User: The target is the toxin Doc from Streptomyces, possibly just one domain of it. What site does this 82-residue minibinder occupy?

Target sequence: MSEPLYVDVSWLLDVQGIALGHDDVSVTDYSSLVAAVARHKTRTPTLAESNPDAAWRAAALLHTIVRLEPLPHRNSLFVAFVTTQYLDQSGEGIDPPYGALSDLIRKARETRLKIYDIADTLRSWRI

Starting binder sequence: SNSVEEQLEELVDQIDEAFNDVFNGKVTVKGITKEEMLENLALLKYDVKIILKEFDDYTPKEQEEKLKEMREKLEDLIKHFN

The two are predicted to dock like this:
Amino acid sequence: MSEPLYVDVSWLLDVQGIALGHDDVSVTDYSSLVAAVARHKTRTPTLAESNPDAAWRAAALLHTIVRLEPLPHRNSLFVAFVTTQYLDQSGEGIDPPYGALSDLIRKARETRLKIYDIADTLRSWRI
Amino acid sequence: SNSVEEQLEELVDQIDEAFNDVFNGKVTVKGITKEEMLENLALLKYDVKIILKEFDDYTPKEQEEKLKEMREKLEDLIKHFN
């Protein structure tokens, strides 16, 4: 619970199966999952975040998956499950207003939201 | 001649090729693990794609500098190929 949770590609594929069904969607870009895993483990480049929290790591997963789109269909749904599962398993679950997570994901896809913006939003929803 | 933006797009293809060559075992690596190489290549691809998404925010000078920087990073990673 107090230890950082670091996930791997296998964990992401398990979330895909939970969210979308194992037979329903193929990952078309495996390197995108590798990038998401690598990004969430990387310490922030800014002096302001020398020890990233769970919200930062969830935001890194969200942003990378949204931008690289490893799934040809339902990528946004996958992102929503990854984000919530990661935070729940980190013991830092969120309770966003209805539709707010979907709106955040859409903004990350359609605008230049940065990981730190996404992390701040997720922190604002922490239970 | 290709524009800077087109050269960045070609760089994404080169990174993908390098990733697949390592992933499939066509190329082996030294000095770092296969997993570390795959992670570094995937992160470089991510960086280049972000630059492409934000391309018009940069001046032409900055665009050239980004291309040079990304190419140098790929060249540094390829130094690990056997």

Expert: The site is mostly helical, with one part running from the target's Asp29 to Lys41 and another around its His63, Arg67 and Leu68, near a loop bearing Arg112 and Lys114. The binder meets it with its first and second helices. Every structure and outcome here comes from computer prediction, with nothing measured in a lab. Each candidate is compared with the parent, meaning the best design so far.

User: What is your best estimate for threonine in place of the binder's Leu43: does it strengthen, weaken or preserve binding?

Expert: Weakens, by this estimate. Leu43, on the second helix, rests against the target's Ala38 and Arg39, whereas threonine only grazes Ala35 and Ala38. The binder's Tyr46 also loses its packing against the target's His63. Threonine is probably too short to fill the space, and leucine stays.

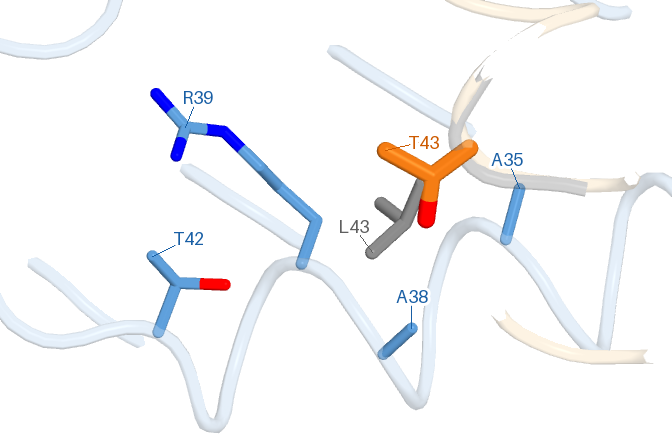
Threonine (orange) in place of Leu43 (gray), with the target's Ala35, Ala38, Arg39 and Thr42 in blue. Here and below, any dashes link polar atoms that lie close in one sampled model; a bond that most other predictions lack is treated as absent in the text.

User: What verdict would you give asparagine in place of Phe23?

Expert: Neutral; predicted binding is about flat. This first-helix phenylalanine lies against the target's Tyr30, which asparagine hardly reaches. That contact seems to contribute little, and the parent is unchanged.

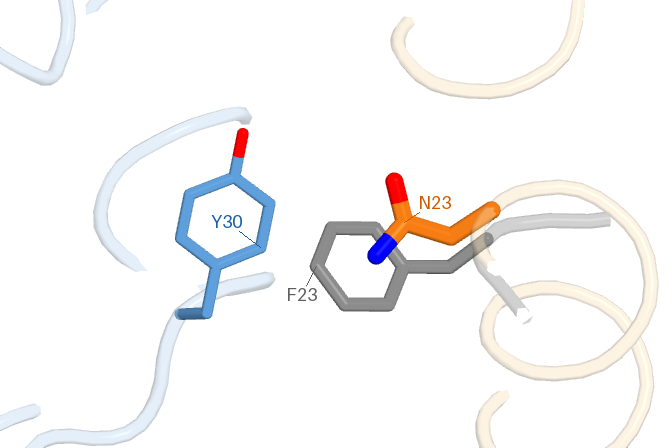
Asparagine in place of Phe23, beside the target's Tyr30.

User: Up, down or flat: how does aspartate in place of Phe19 affect binding?

Expert: Down sharply, in the prediction. Phe19 extends from the first helix to cover the target's Tyr30, Ser31 and Val34. With aspartate the binder cannot be placed reliably, so there are no new contacts to interpret. Trading a large nonpolar ring for a small charged group plausibly suits this patch poorly.

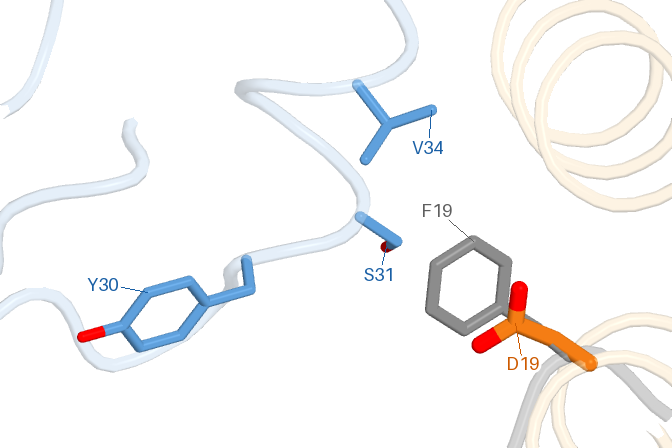
Aspartate in place of Phe19, with the target's Tyr30, Ser31 and Val34.

User: Would you expect valine in place of Ile50 to strengthen, weaken or preserve binding?

Expert: Strengthen it, by this estimate. Ile50, on the second helix, leans on the target's Arg67, while valine, one carbon smaller, just brushes the target's His63. The contacts don't explain the gain, though a smaller side chain may fit more easily. This candidate becomes the parent.

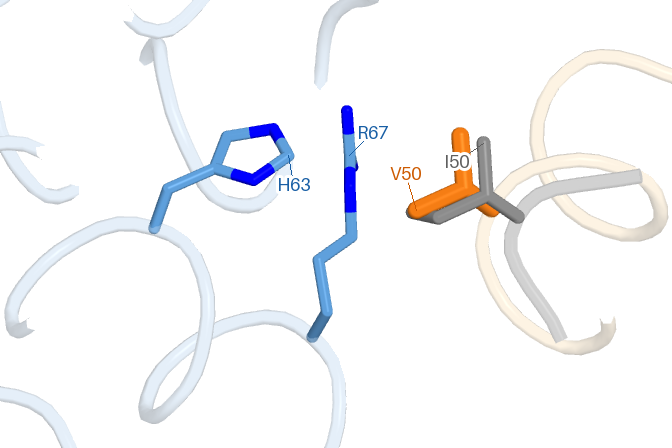
Valine in place of Ile50, near the target's His63 and Arg67.

User: What is the verdict on isoleucine in place of the binder's Glu39?

Expert: Unfavourable; predicted binding drops steeply. In this parent, Glu39 on the second helix sits against the target's Ala38. Isoleucine only skims that residue and the target's Val34, although the binder's Tyr46 gains a hydrogen bond to the target's Arg39. The lost negative charge may matter, since Glu39 pairs with the target's Lys41 in the starting design.

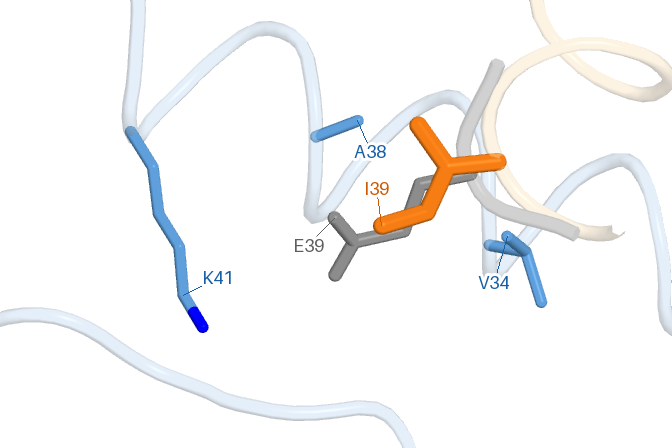
Isoleucine in place of Glu39, with the target's Val34, Ala38 and Lys41.

User: Is binding up, down or flat with methionine in place of Ala42?

Expert: Far down, as modelled. The methyl group of Ala42, on the second helix, nestles against the target's Val34 and Ala35. The methionine candidate yields no trustworthy arrangement of the complex, possibly because a long side chain has no room there.

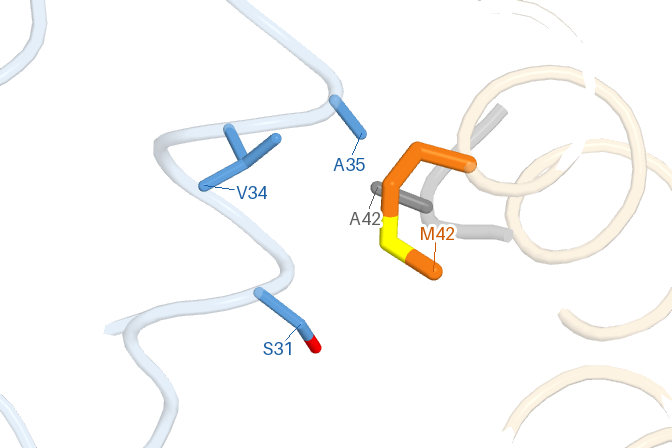
Methionine in place of Ala42, with the target's Ser31, Val34 and Ala35.

User: Does glutamine in place of Lys53 strengthen, weaken or preserve binding?

Expert: Strengthens it greatly, by this estimate. Lys53, on the second helix, hydrogen bonds to the backbone of the target's Arg109, but also lies against the target's Arg67, bringing two positive charges together. Glutamine keeps the Arg67 contact and hydrogen bonds to both its side chain and its backbone, while the binder's Glu54 gains a salt bridge to it. Relief of charge repulsion is a likely reason. The parent now carries Val50 and Gln53.

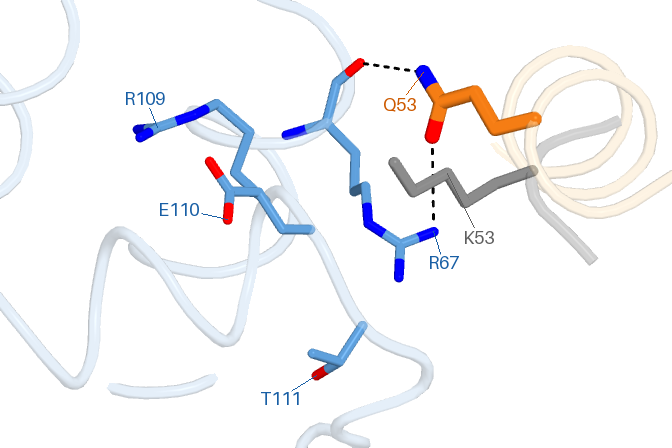
Glutamine in place of Lys53, with the target's Arg67 and Arg109.

User: How would you judge threonine in place of Phe19?

Expert: Unfavourable; computed binding falls a long way. The ring's contacts with the target's Tyr30, Ser31 and Val34 vanish, and threonine makes no lasting ones. The binder's Phe23 also comes away from Tyr30, suggesting that Phe19 helps seat the first helix.

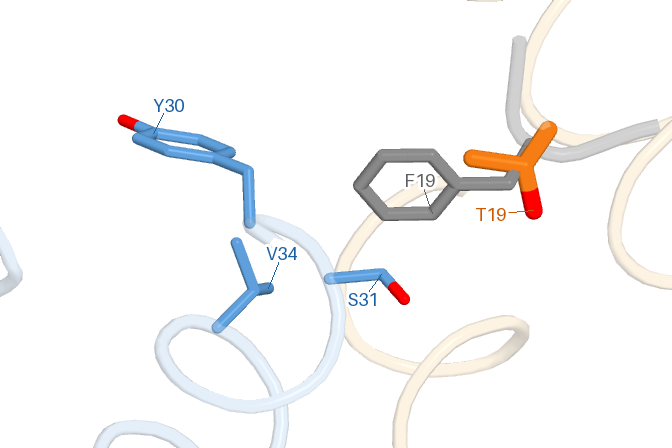
Threonine in place of Phe19, with the target's Tyr30, Ser31 and Val34.

User: Up, down or flat for tyrosine in place of Val50?

Expert: Down by a lot, in the prediction. Like valine in this parent, tyrosine touches the target's Arg67. It adds a hydrogen bond to the target's Lys114, but the binder's Glu54 loses its salt bridge to that lysine. The bulky ring appears to disrupt a more useful pairing, and valine stays.

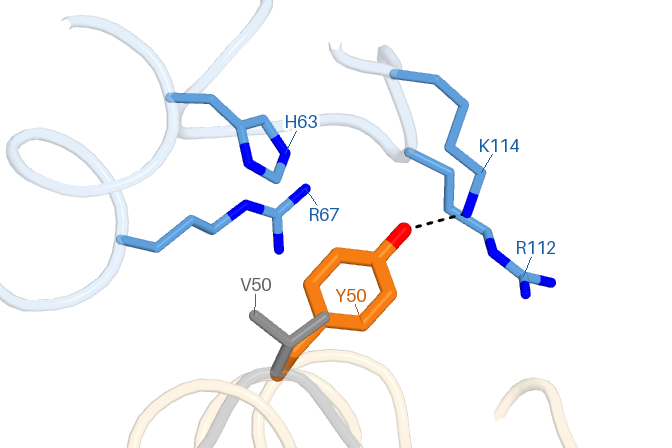
Tyrosine in place of Val50, with the target's His63, Arg67, Arg112 and Lys114.

User: What is your estimate for phenylalanine in place of Gln53: stronger, weaker or preserved binding?

Expert: Roughly preserved, by this estimate. Glutamine's hydrogen bonds to the target's Arg67 go, as does the salt bridge from the binder's Glu54 to that arginine. Instead, the ring lies along the target's Arg67, Arg109, Glu110 and Thr111, and the binder's Tyr46 gains contact with Arg67. Broader packing may offset the lost polar bonds, and both residues avoid a positive charge. The parent keeps Gln53.

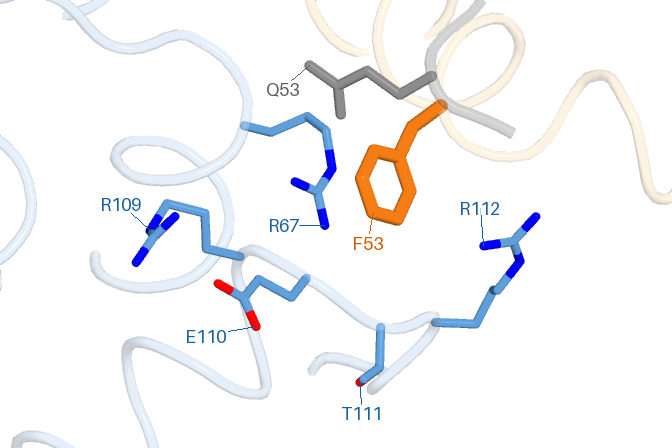
Phenylalanine in place of Gln53, with the target's Arg67, Arg109, Glu110 and Thr111.

User: What verdict does asparagine in place of Ser3 get?

Expert: Neutral; expected binding is essentially flat. The position lies in a loop near the binder's amino terminus, where neither residue keeps in contact with the target. Serine remains.

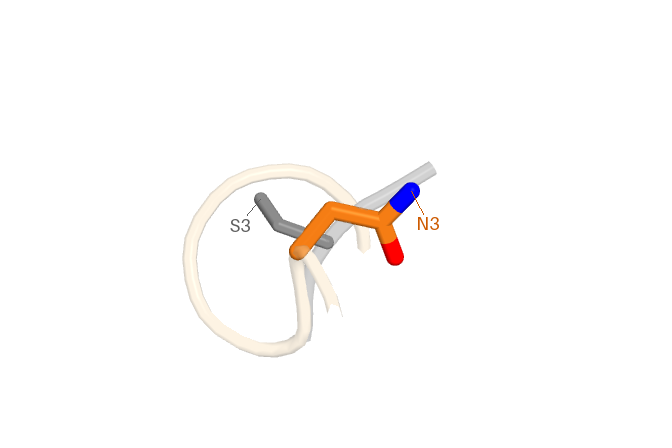
Asparagine in place of Ser3, with no target residue close enough to draw.

User: Does histidine in place of Phe19 send binding up, send it down or leave it flat?

Expert: Down, as computed. Histidine holds on to the target's Ser31 but gives up phenylalanine's contacts with Tyr30 and Val34. Although aromatic, it is smaller and more polar, which probably makes it a poorer partner for those two side chains.

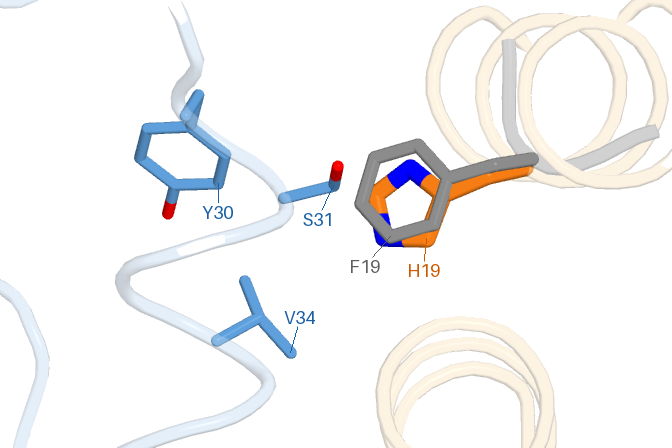
Histidine in place of Phe19, with the target's Tyr30, Ser31 and Val34.

User: Would tryptophan in place of Glu39 strengthen, weaken or preserve binding?

Expert: Weaken it severely, by this estimate. In the current parent, glutamate touches the target's Ala38 and forms a salt bridge with its Lys41. Tryptophan spreads over both of them and Val34, but has no charge to offer the lysine. Extra surface apparently cannot make up for that pairing.

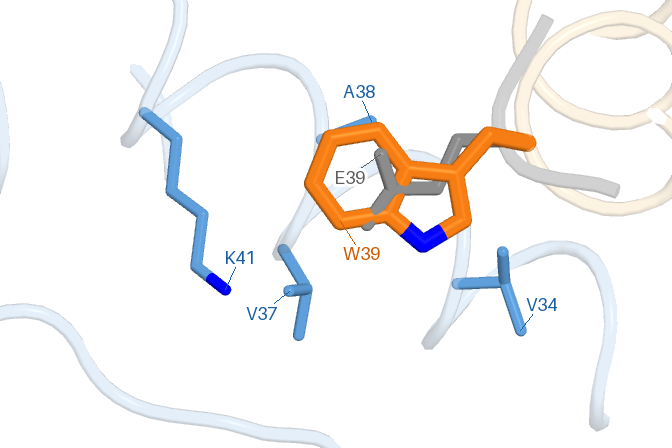
Tryptophan in place of Glu39, with the target's Val34, Val37, Ala38 and Lys41.

User: Your verdict on asparagine in place of Tyr46?

Expert: Unfavourable; modelled binding is much lower. From the second helix, Tyr46 fits among the target's Arg39, His63, Thr64 and Leu68, and hydrogen bonds to His63. Asparagine retains only Leu68, and the salt bridge from the binder's Glu39 to the target's Lys41 is lost too. The short amide likely cannot span the space the ring fills.

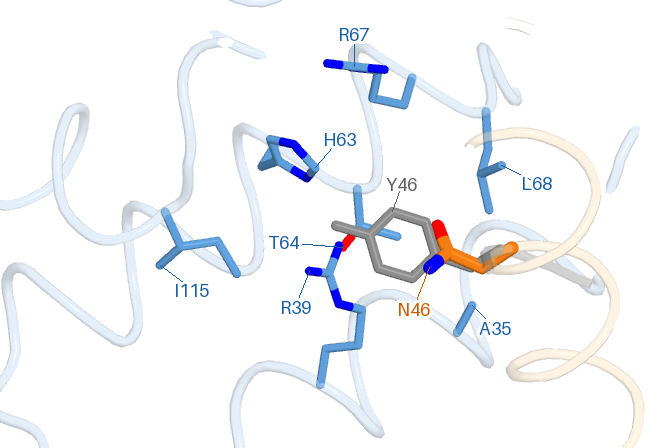
Asparagine in place of Tyr46, with the target's Arg39, His63, Thr64 and Leu68.

User: Up, down or flat: what does leucine in place of Glu39 do to binding?

Expert: Down heavily, in the prediction. Glutamate meets the target's Ala38 and pairs with its Lys41, while the leucine candidate's placement is too uncertain to describe. As with isoleucine and tryptophan, the missing negative charge is a plausible cause.

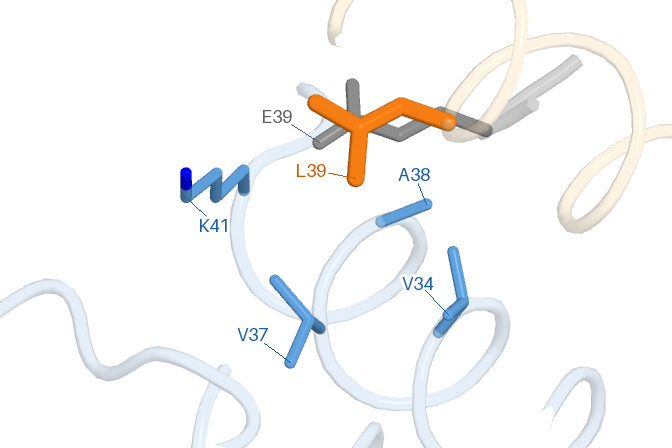
Leucine in place of Glu39, with the target's Val34, Val37, Ala38 and Lys41.

User: By your estimate, does methionine in place of Phe19 strengthen, weaken or preserve binding?

Expert: Weakens it greatly, by this estimate. Of the target's Tyr30, Ser31 and Val34, methionine keeps only Ser31, and the binder's Phe23 loses Tyr30 as well. Being nonpolar seems insufficient. Together with aspartate, threonine and histidine, this points to a need for a broad, hydrophobic ring.

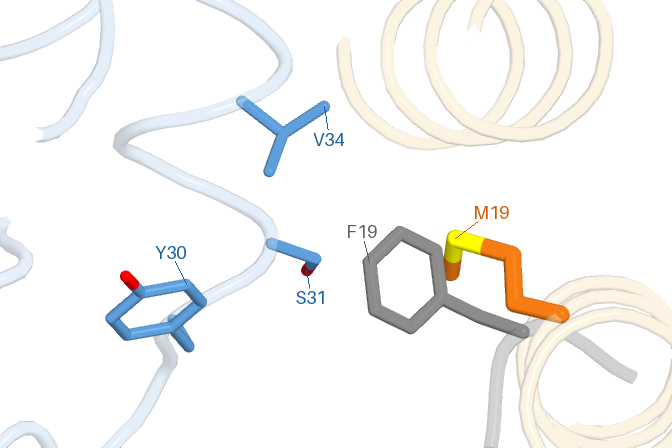
Methionine in place of Phe19, with the target's Tyr30, Ser31 and Val34.

User: What verdict would you give valine in place of Ala42?

Expert: Unfavourable; predicted binding goes far down. Valine touches the target's Val34 and Ala35 as alanine does, but the binder's Phe19 loses its hold on the target's Tyr30, Ser31 and Val34. The added bulk may prop the surfaces apart, which would also fit the result for methionine at position 42.

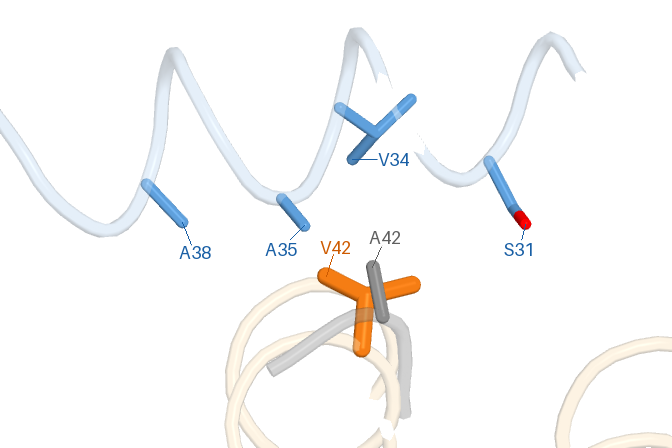
Valine in place of Ala42, with the target's Ser31, Val34, Ala35 and Ala38.

User: Is binding up, down or flat with aspartate in place of Gln14?

Expert: About flat, as modelled. Neither side chain at this first-helix position engages the target consistently, so the new charge presumably has little to act on. The parent keeps Gln14.

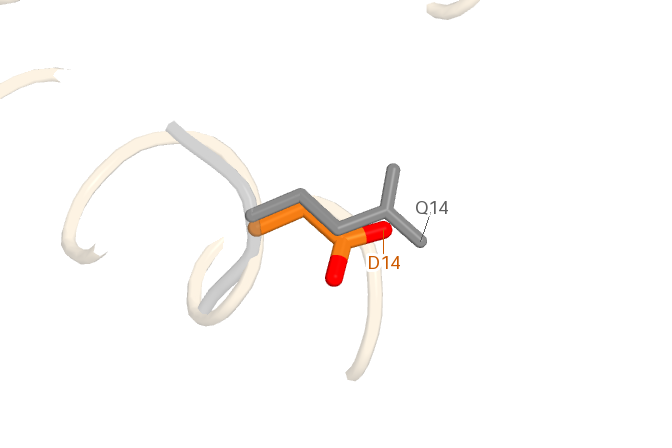
Aspartate in place of Gln14, with no target residue near enough to show.

User: Which design comes out best overall?

Expert: The one with valine in place of Ile50 and glutamine in place of Lys53. Its predicted binding is far better than the starting design's, and its interface is modelled with confidence.

Final binder sequence: SNSVEEQLEELVDQIDEAFNDVFNGKVTVKGITKEEMLENLALLKYDVKVILQEFDDYTPKEQEEKLKEMREKLEDLIKHFN

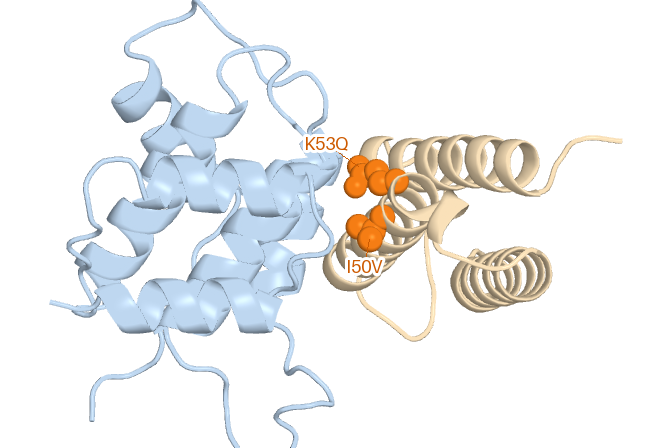
The whole final complex, with the target in pale blue, the binder in pale orange, and the binder's Val50 and Gln53 as orange spheres.

User: What does this target want from a binder?

Expert: The predictions favour two aromatic anchors on the binder: Phe19 over the target's Tyr30, Ser31 and Val34, and Tyr46 among its Arg39, His63, Thr64 and Leu68. Nearby, they favour a tiny alanine at binder position 42, leucine over threonine at 43, and a glutamate at 39 that can pair with the target's Lys41.

Facing the target's Arg67, they favour a compact valine at binder position 50 and an uncharged residue at 53, where glutamine and phenylalanine do about equally well. The modelled interface also pairs the binder's Lys45 with the target's Asp29, and the binder's Glu54 and Asp57 with the basic patch of Arg67, Arg112 and Lys114, though no candidate replaces those residues. Binder positions 3, 14 and 23 each tolerate the one replacement tried.

The predictions argue against giving up either anchor ring, adding bulk at 42 or 50, trading the charge at 39 for a hydrophobic side chain, or placing a positive charge at 53 beside the target's Arg67.